# Reading the interface of a minibinder against a DUF4364 protein

The target is a DUF4364 domain-containing protein from Anaerosphaera, possibly a single domain of it, and the binder is a helical miniprotein of 66 residues. All structures and changes in binding described here come from computation, not experiment.

Target sequence: MDLNKLELAQSKLLLLYIVKGADNLFNDEKLTKFVLELDLLNFFYFKQYTEELIESNFLCLDSNDNYHITTDGLNTLDMFLDKLPKDILEHINTNLNECKRDIISKKSIVSEYYRDDFNRFYVNLAIKEALVDIFNLHLEVPTEDYAQMITKSFEEEPDEFYFKIIKIFDV

Starting design: NAFRDEMLRLIERELPSPALRAEARAYLDARMRLYAPNPDDLTPESKAVTREWLEEQIERLRRRAQ

Modelled complex:
Amino acid sequence: MDLNKLELAQSKLLLLYIVKGADNLFNDEKLTKFVLELDLLNFFYFKQYTEELIESNFLCLDSNDNYHITTDGLNTLDMFLDKLPKDILEHINTNLNECKRDIISKKSIVSEYYRDDFNRFYVNLAIKEALVDIFNLHLEVPTEDYAQMITKSFEEEPDEFYFKIIKIFDV
Amino acid sequence: NAFRDEMLRLIERELPSPALRAEARAYLDARMRLYAPNPDDLTPESKAVTREWLEEQIERLRRRAQ
């Protein structure tokens, strides 16, 4: 059996399968990490095949740079799905489910400050959980030192900061 | 594209039904696009694999029609 020819088509079909199963949660960084950590392709072939799949209109990127499988990609995957090794597909599914669970449950902390054109300092403090903003604060502060202190403190213990804010409103 | 034309002639010769021919053409076009975005960039090896695979699909389609 000529493994190189089957490996190319197989590799592209496996990429389509991964993007489909990721349910639009994978940007380029996440897809790259997933593929490389499963040792499915080296980085060079991964980039080449992904670019070819986009050029063939089997994949596309949305406005958030997340990968989507197209209708043509879905139809092509369905045509050839029975030719893919079932044990590899099960391995992919298990790792996809774990990765998706981690993305959905992961807290994302924003703790930054900036200076405007009038030398006023502002802080942006946010907590996102399960892709939902649960805390978002934009506040002018008196000095850069104060901005640095607030953003450092928030990044170290964001939940404590949030609970203190909630307690202020406890009436 | 000379390879695609050759494969289309094979489909016409081996499948009598217009519906089966249309299905086989869809399989051919999807397979070729999978190997290369531009059909002129297909290698001799990818052409050989595609021909062998298409012949298997044609046989499957013939059995389904019986």

The binder lays its second helix across a mostly helical surface. Its Y27, A30 and R31 cover the target's M79 and F80, while its L34 sits among target A9, K12, L13, F58 and F80. Binder R33 forms a salt bridge with target D72 and hydrogen bonds with S56. Binder Y35 lies against target L8 and A9 and hydrogen bonds to the backbone of K5. In the following loop, P37 rests on the target's E52 and E55. From the third helix, V49 meets target K5, W53 meets F80, and R60 comes near the like charge of K83.

Each design is compared with the parent, meaning the best design so far. Changed positions always belong to the binder.

## 1. R to Q at position 33

Changing R to Q at position 33 is predicted to make binding much worse, and the complex can no longer be modelled reliably. The arginine pairs with target D72, leans on F58 and hydrogen bonds with S56. Glutamine is shorter and neutral, so the loss of reach and charge is a plausible cause.

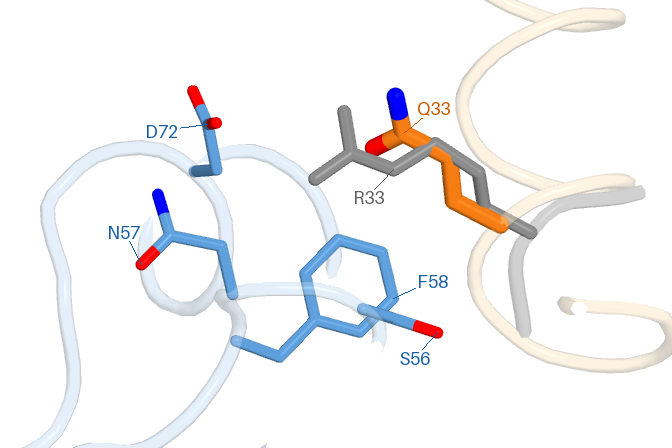
R to Q at position 33 near target S56, F58 and D72, with the old side chain gray, the new one orange and target residues blue. Throughout, dashed lines are the polar contacts of just the one model drawn; the description keeps to bonds found in a majority of the models.

## 2. R to K at position 33, Y to L at position 35

With R to K at position 33 and Y to L at position 35, predicted affinity is higher. Lysine preserves the arginine's contacts, including the D72 salt bridge, and also lies against target S56. Leucine gives up the hydrogen bond to target K5 but still covers L8 and A9, a nonpolar spot that suits it. Binder R31 trades target F80 for a salt bridge with E7. Neither change can be credited alone, and both go into the new parent.

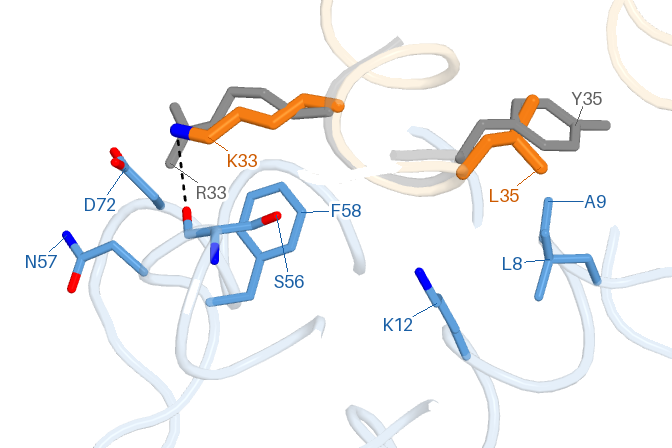
R to K at position 33 and Y to L at position 35, with target L8, A9, K12, S56, F58 and D72.

## 3. E to M at position 52

E to M at position 52 is predicted to destabilize the complex severely, leaving no trustworthy placement for the binder. This glutamate, in the binder's third helix, has no lasting contact with the target, so the contacts do not explain the result.

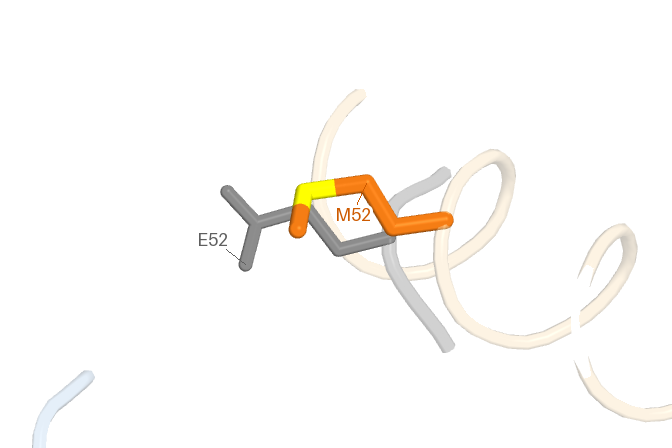
E to M at position 52, with no target residue close enough to draw.

## 4. E to D at position 45

E to D at position 45 leaves predicted affinity about where it was. The change shortens a third-helix side chain while keeping its charge, and neither version engages the target consistently. The parent stays as it is.

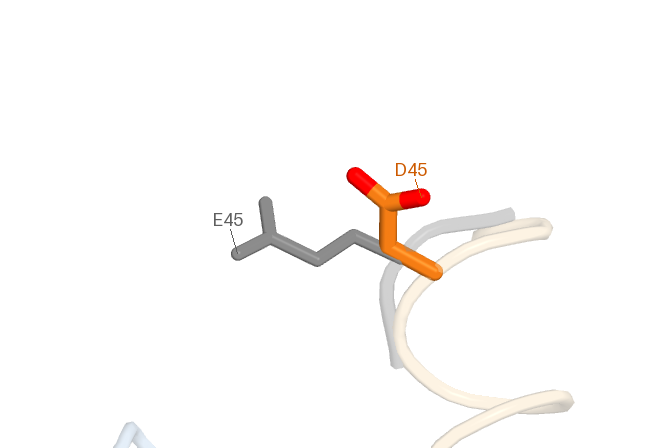
E to D at position 45, with no target residue within drawing range.

## 5. E to D at position 45, E to M at position 52

Combining E to D at position 45 with E to M at position 52 gives a design predicted to bind far better, and it becomes the parent. Neither residue holds a contact with the target. The gains appear in the second helix, where Y27 and R31 now reach target F80 and L34 reaches T76.

Separately, one change is neutral and the other very damaging by the score, so the benefit belongs to the pair. A shift in how the helices settle is conceivable, but the contacts do not show why both are needed.

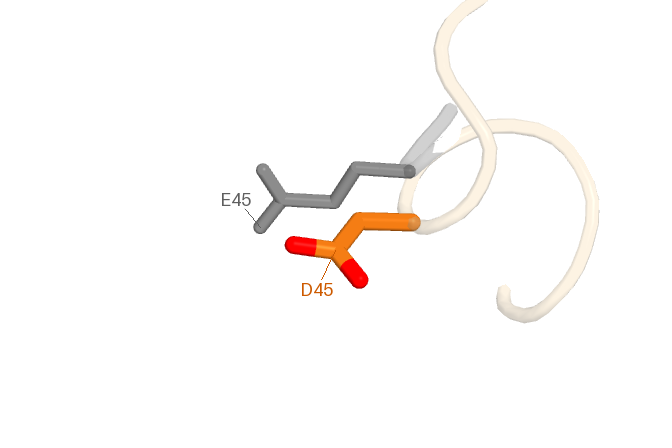
E to D at position 45, with no target residue near enough to appear.

## 6. K to E at position 33, A to V at position 36

The design with K to E at position 33 and A to V at position 36 is far inferior by the score, and its binding mode is uncertain. Glutamate would put a negative charge where lysine pairs with target D72, making repulsion a likely contributor. Valine also adds bulk to a loop position that only grazes target K12 and S56, and its share is unknown.

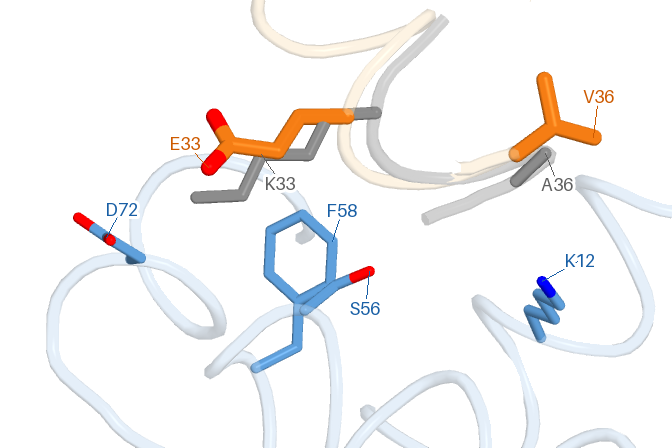
K to E at position 33 and A to V at position 36, overlaid on the parent's pose beside target K12, S56, F58 and D72.

## 7. A to D at position 30, E to Q at position 56

Predicted affinity falls steeply with A to D at position 30 and E to Q at position 56, and no dependable complex emerges. The alanine fits against target M79 and F80, a greasy surface on which a carboxylate would be costly to bury. Glutamine, meanwhile, cannot keep binder E56's salt bridge with target K83. Either could account for the drop.

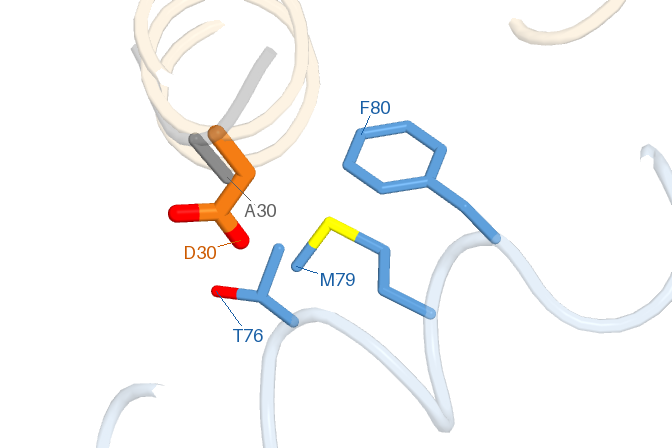
A to D at position 30, superimposed on the parent's pose with target T76, M79 and F80.

## 8. L to H at position 35, R to N at position 60

L to H at position 35 together with R to N at position 60 is predicted to bind worse. The more polar histidine only brushes target L8 and A9, which leucine covers, and the backbone hydrogen bond to K12 goes. Asparagine escapes the like charge of target K83 but forfeits the salt bridge that R60 makes with D82 in the parent. Binder K33 also loses target D72, so the loosening extends beyond the changed sites.

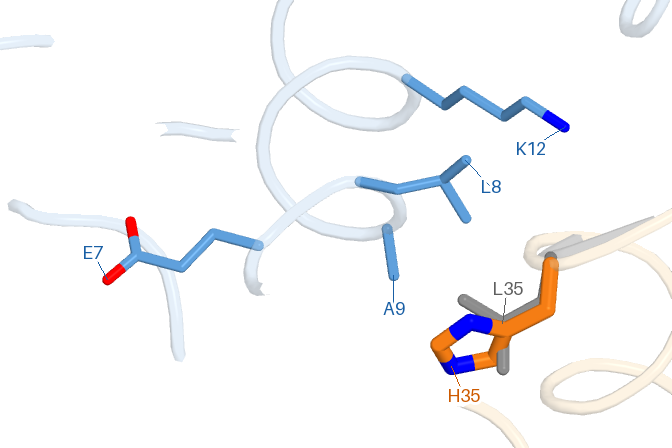
L to H at position 35, with target E7, L8, A9 and K12.

## 9. Y to L at position 27, E to A at position 56

Y to L at position 27 and E to A at position 56 are predicted to destabilize the complex greatly. Leucine still touches target M79 and F80, though without tyrosine's broad ring. Alanine abandons the salt bridge to target K83. Binder R31 also slips off target F80, and W53 off A9 and Q10. The missing charge pair is the clearest direct loss, but the ring may matter too.

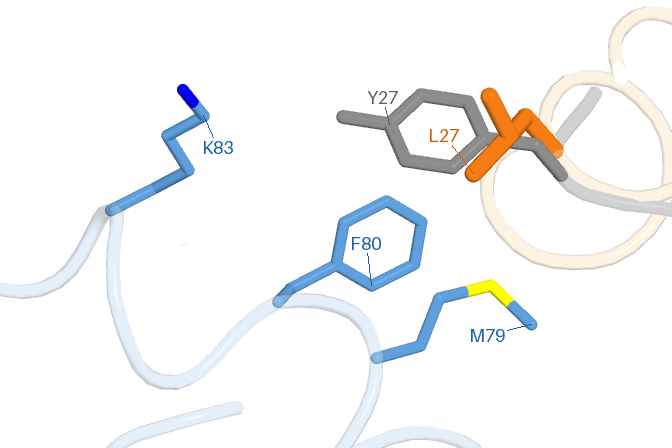
Y to L at position 27, with target M79, F80 and K83.

## 10. L to I at position 34, V to L at position 49

A design carrying L to I at position 34 and V to L at position 49 is predicted to bind much worse and cannot be placed with confidence. L34 fills the hollow lined by target A9, K12, L13, F58 and T76. Isoleucine has the same volume but branches closer to the backbone, which may fit poorly there. The larger residue at 49, where valine touches target E7, could also contribute.

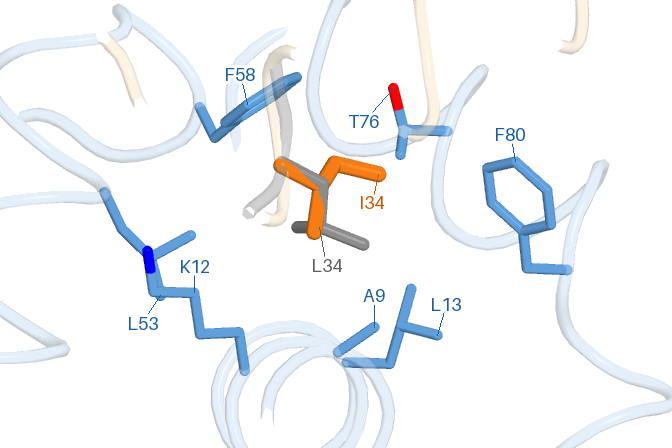
L to I at position 34, laid onto the parent's pose among target A9, K12, L13, F58 and T76.

## 11. W to Y at position 53

W to Y at position 53 is about level with the parent by the score and is not carried forward. Tyrosine keeps target F80 and K83 but no longer reaches A9 or Q10, and binder A30 and L35 shed some contact too. This suggests that an aromatic ring against F80 and K83 does most of this position's work.

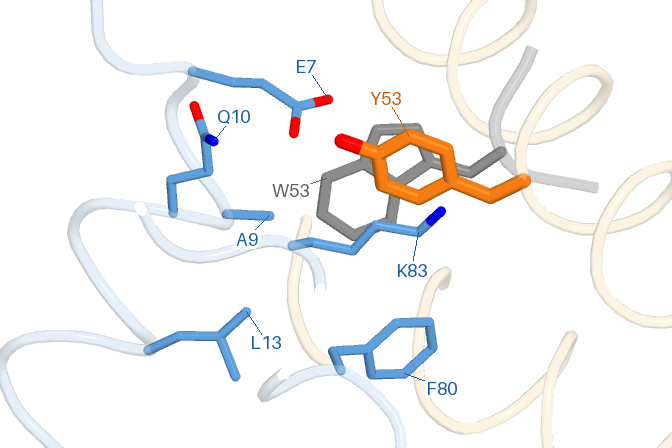
W to Y at position 53, with target A9, Q10, F80 and K83.

## 12. W to L at position 53, E to K at position 56

With W to L at position 53 and E to K at position 56, predicted affinity is far lower and the pose is unresolved. Leucine removes the aromatic face from target F80 and K83, while lysine would turn an attraction to K83 into a repulsion. Both are chemically unfavorable, and their effects cannot be separated.

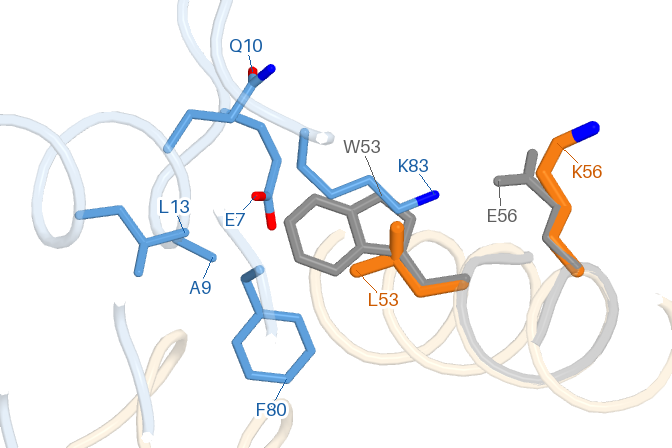
W to L at position 53 and E to K at position 56, overlaid on the parent's pose with target A9, Q10, F80 and K83.

## 13. L to W at position 34

L to W at position 34 is predicted to bind far worse. Tryptophan touches the same target residues as leucine and keeps the backbone hydrogen bond to K12. Its neighbors suffer, however: binder K33 loses its packing against target S56 and its hydrogen bond to that backbone, and L35 leaves target L8. The bulky ring probably props the helix away from the surface.

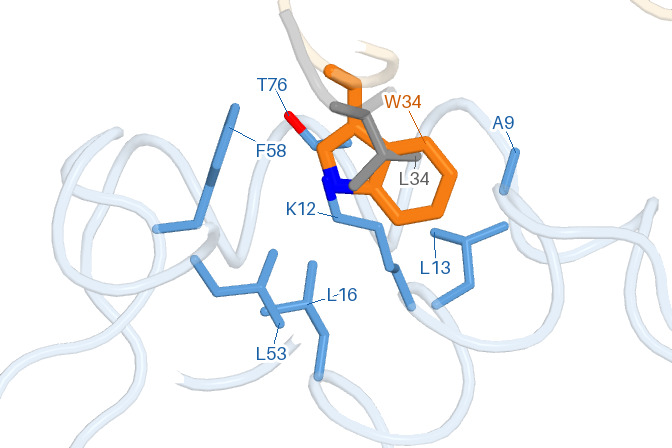
L to W at position 34, surrounded by target A9, K12, L13, L16, F58 and T76.

## 14. A to L at position 26, Y to L at position 27

Changing A to L at position 26 and Y to L at position 27 makes the design much inferior by the score. L26 gains a firmer contact with target M79, but L27 leaves M79 and only skims F80. Binder R31 loses target F80 as well, with V49 losing E7 and W53 losing A9. Extra contact with M79 apparently cannot offset the thinner coverage elsewhere.

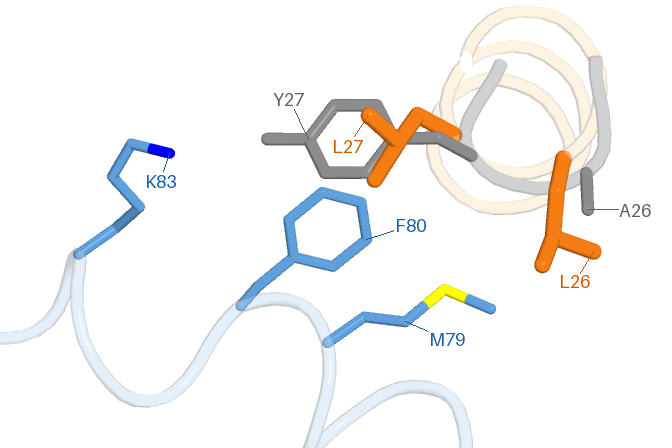
A to L at position 26 and Y to L at position 27, with target M79, F80 and K83.

## 15. R to A at position 31

R to A at position 31 is predicted to stabilize the complex, and this design becomes the parent. Alanine keeps the contact with target F80 while giving up the salt bridge to E7. Binder L34, V49 and W53 each lose a little contact, so the gain is not obvious from the interface. Perhaps a small, helix-favoring residue sits more easily beside F80 than a long, flexible, charged one.

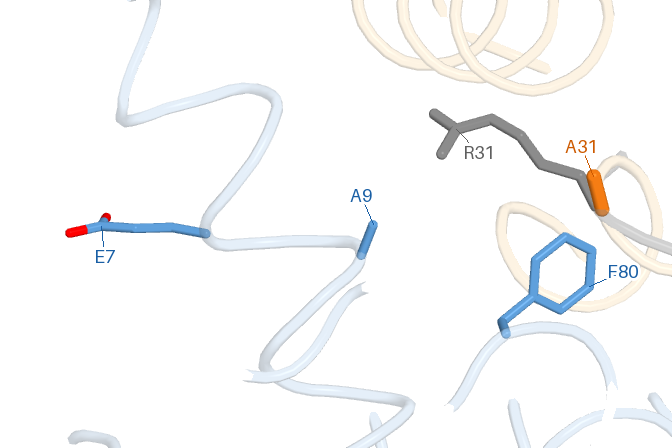
R to A at position 31, with target E7, A9 and F80.

## 16. L to M at position 34, P to A at position 37

Predicted affinity drops sharply with L to M at position 34 and P to A at position 37. Methionine retains target L13, F58 and T76 but no longer lies against K12. Alanine makes only glancing contact with target E55 and S56, where proline rests on E52 and E55. Binder K33 also loses its backbone hydrogen bond to S56. Both new residues are more flexible, which may loosen this stretch.

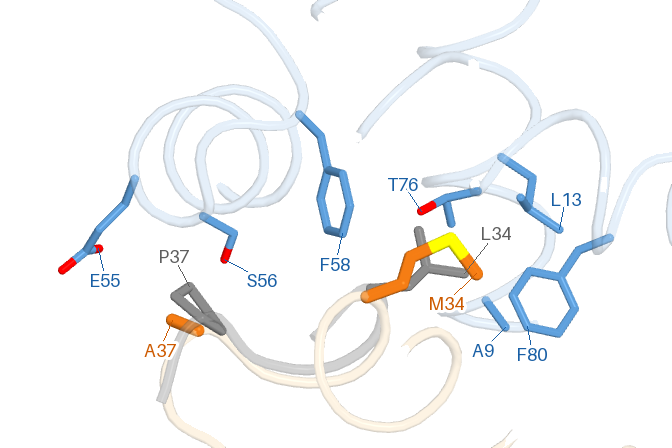
L to M at position 34 and P to A at position 37, with target L13, E55, S56, F58 and T76.

## 17. Y to I at position 27, P to A at position 37

Y to I at position 27 paired with P to A at position 37 is predicted to bind much worse. Isoleucine holds target F80 but misses M79, and alanine again fails to replace proline against target E52 and E55. Binder W53 gains target L13, yet A30 loses F80 and K33 its backbone hydrogen bond to S56. That bond disappears in both designs with A37, hinting that proline helps position the end of the helix.

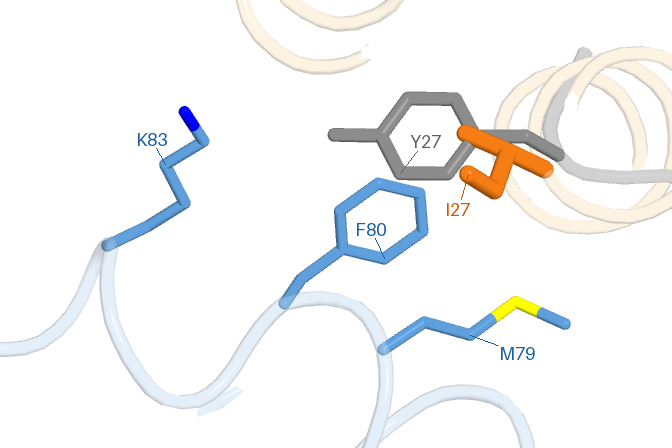
Y to I at position 27, with target M79, F80 and K83.

## 18. K to F at position 33

K to F at position 33 is predicted to destabilize the complex strongly. Phenylalanine touches target F58 but loses both the packing and the backbone hydrogen bond with S56, and binder L35 comes off target L8. The lysine has no steady D72 salt bridge in this parent, so its slender shape probably matters in addition to its charge.

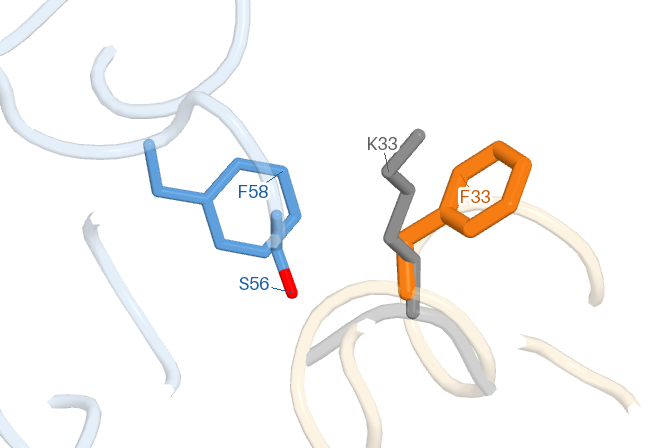
K to F at position 33, with target S56 and F58.

## The best design and what the target wants

The best design is number 15, which carries A31, K33, L35, D45 and M52. It has a confidently modelled interface and is predicted to bind far better than the starting design.

Final sequence: NAFRDEMLRLIERELPSPALRAEARAYLDAAMKLLAPNPDDLTPDSKAVTRMWLEEQIERLRRRAQ

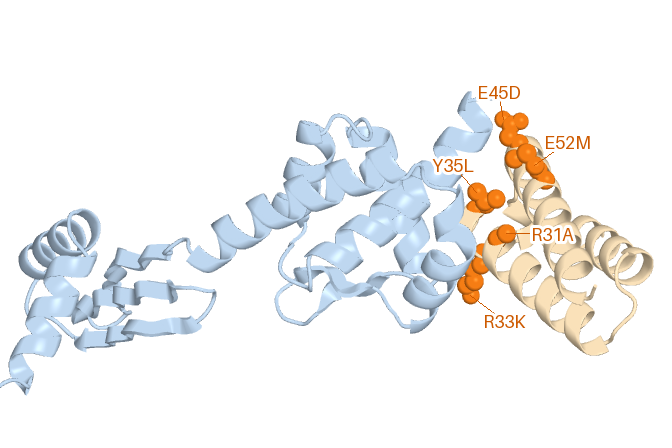
The whole final complex, with the target pale blue, the binder pale orange and side chains that differ from the start as orange spheres.

The predictions favor leucine at binder position 34, seated among target K12, L13, F58 and T76. Tryptophan is too costly there, and isoleucine and methionine appear only in poorly scoring pairs. Position 33 suits a long, positive side chain beside target S56 and F58, with D72 nearby. Glutamine, glutamate and phenylalanine are best avoided. Leucine at 35 covers target L8 and A9, and proline at 37 meets E52 and E55.

Around target M79 and F80, the favored arrangement is tyrosine at 27, alanines at 30 and 31, and tryptophan or tyrosine at 53. At the rim, binder E56 pairs with target K83 and R60 with D82. The evidence for positions 27, 30, 35, 37, 56 and 60 comes from double changes, so those preferences are less certain.

Binder D45 and M52 are best kept together, since the methionine is favored only with the aspartate. Overall, the predictions reward a snug nonpolar fit edged with complementary charges, and disfavor extra bulk in the central hollow, an acid against M79 and F80, or reversed charges at the rim.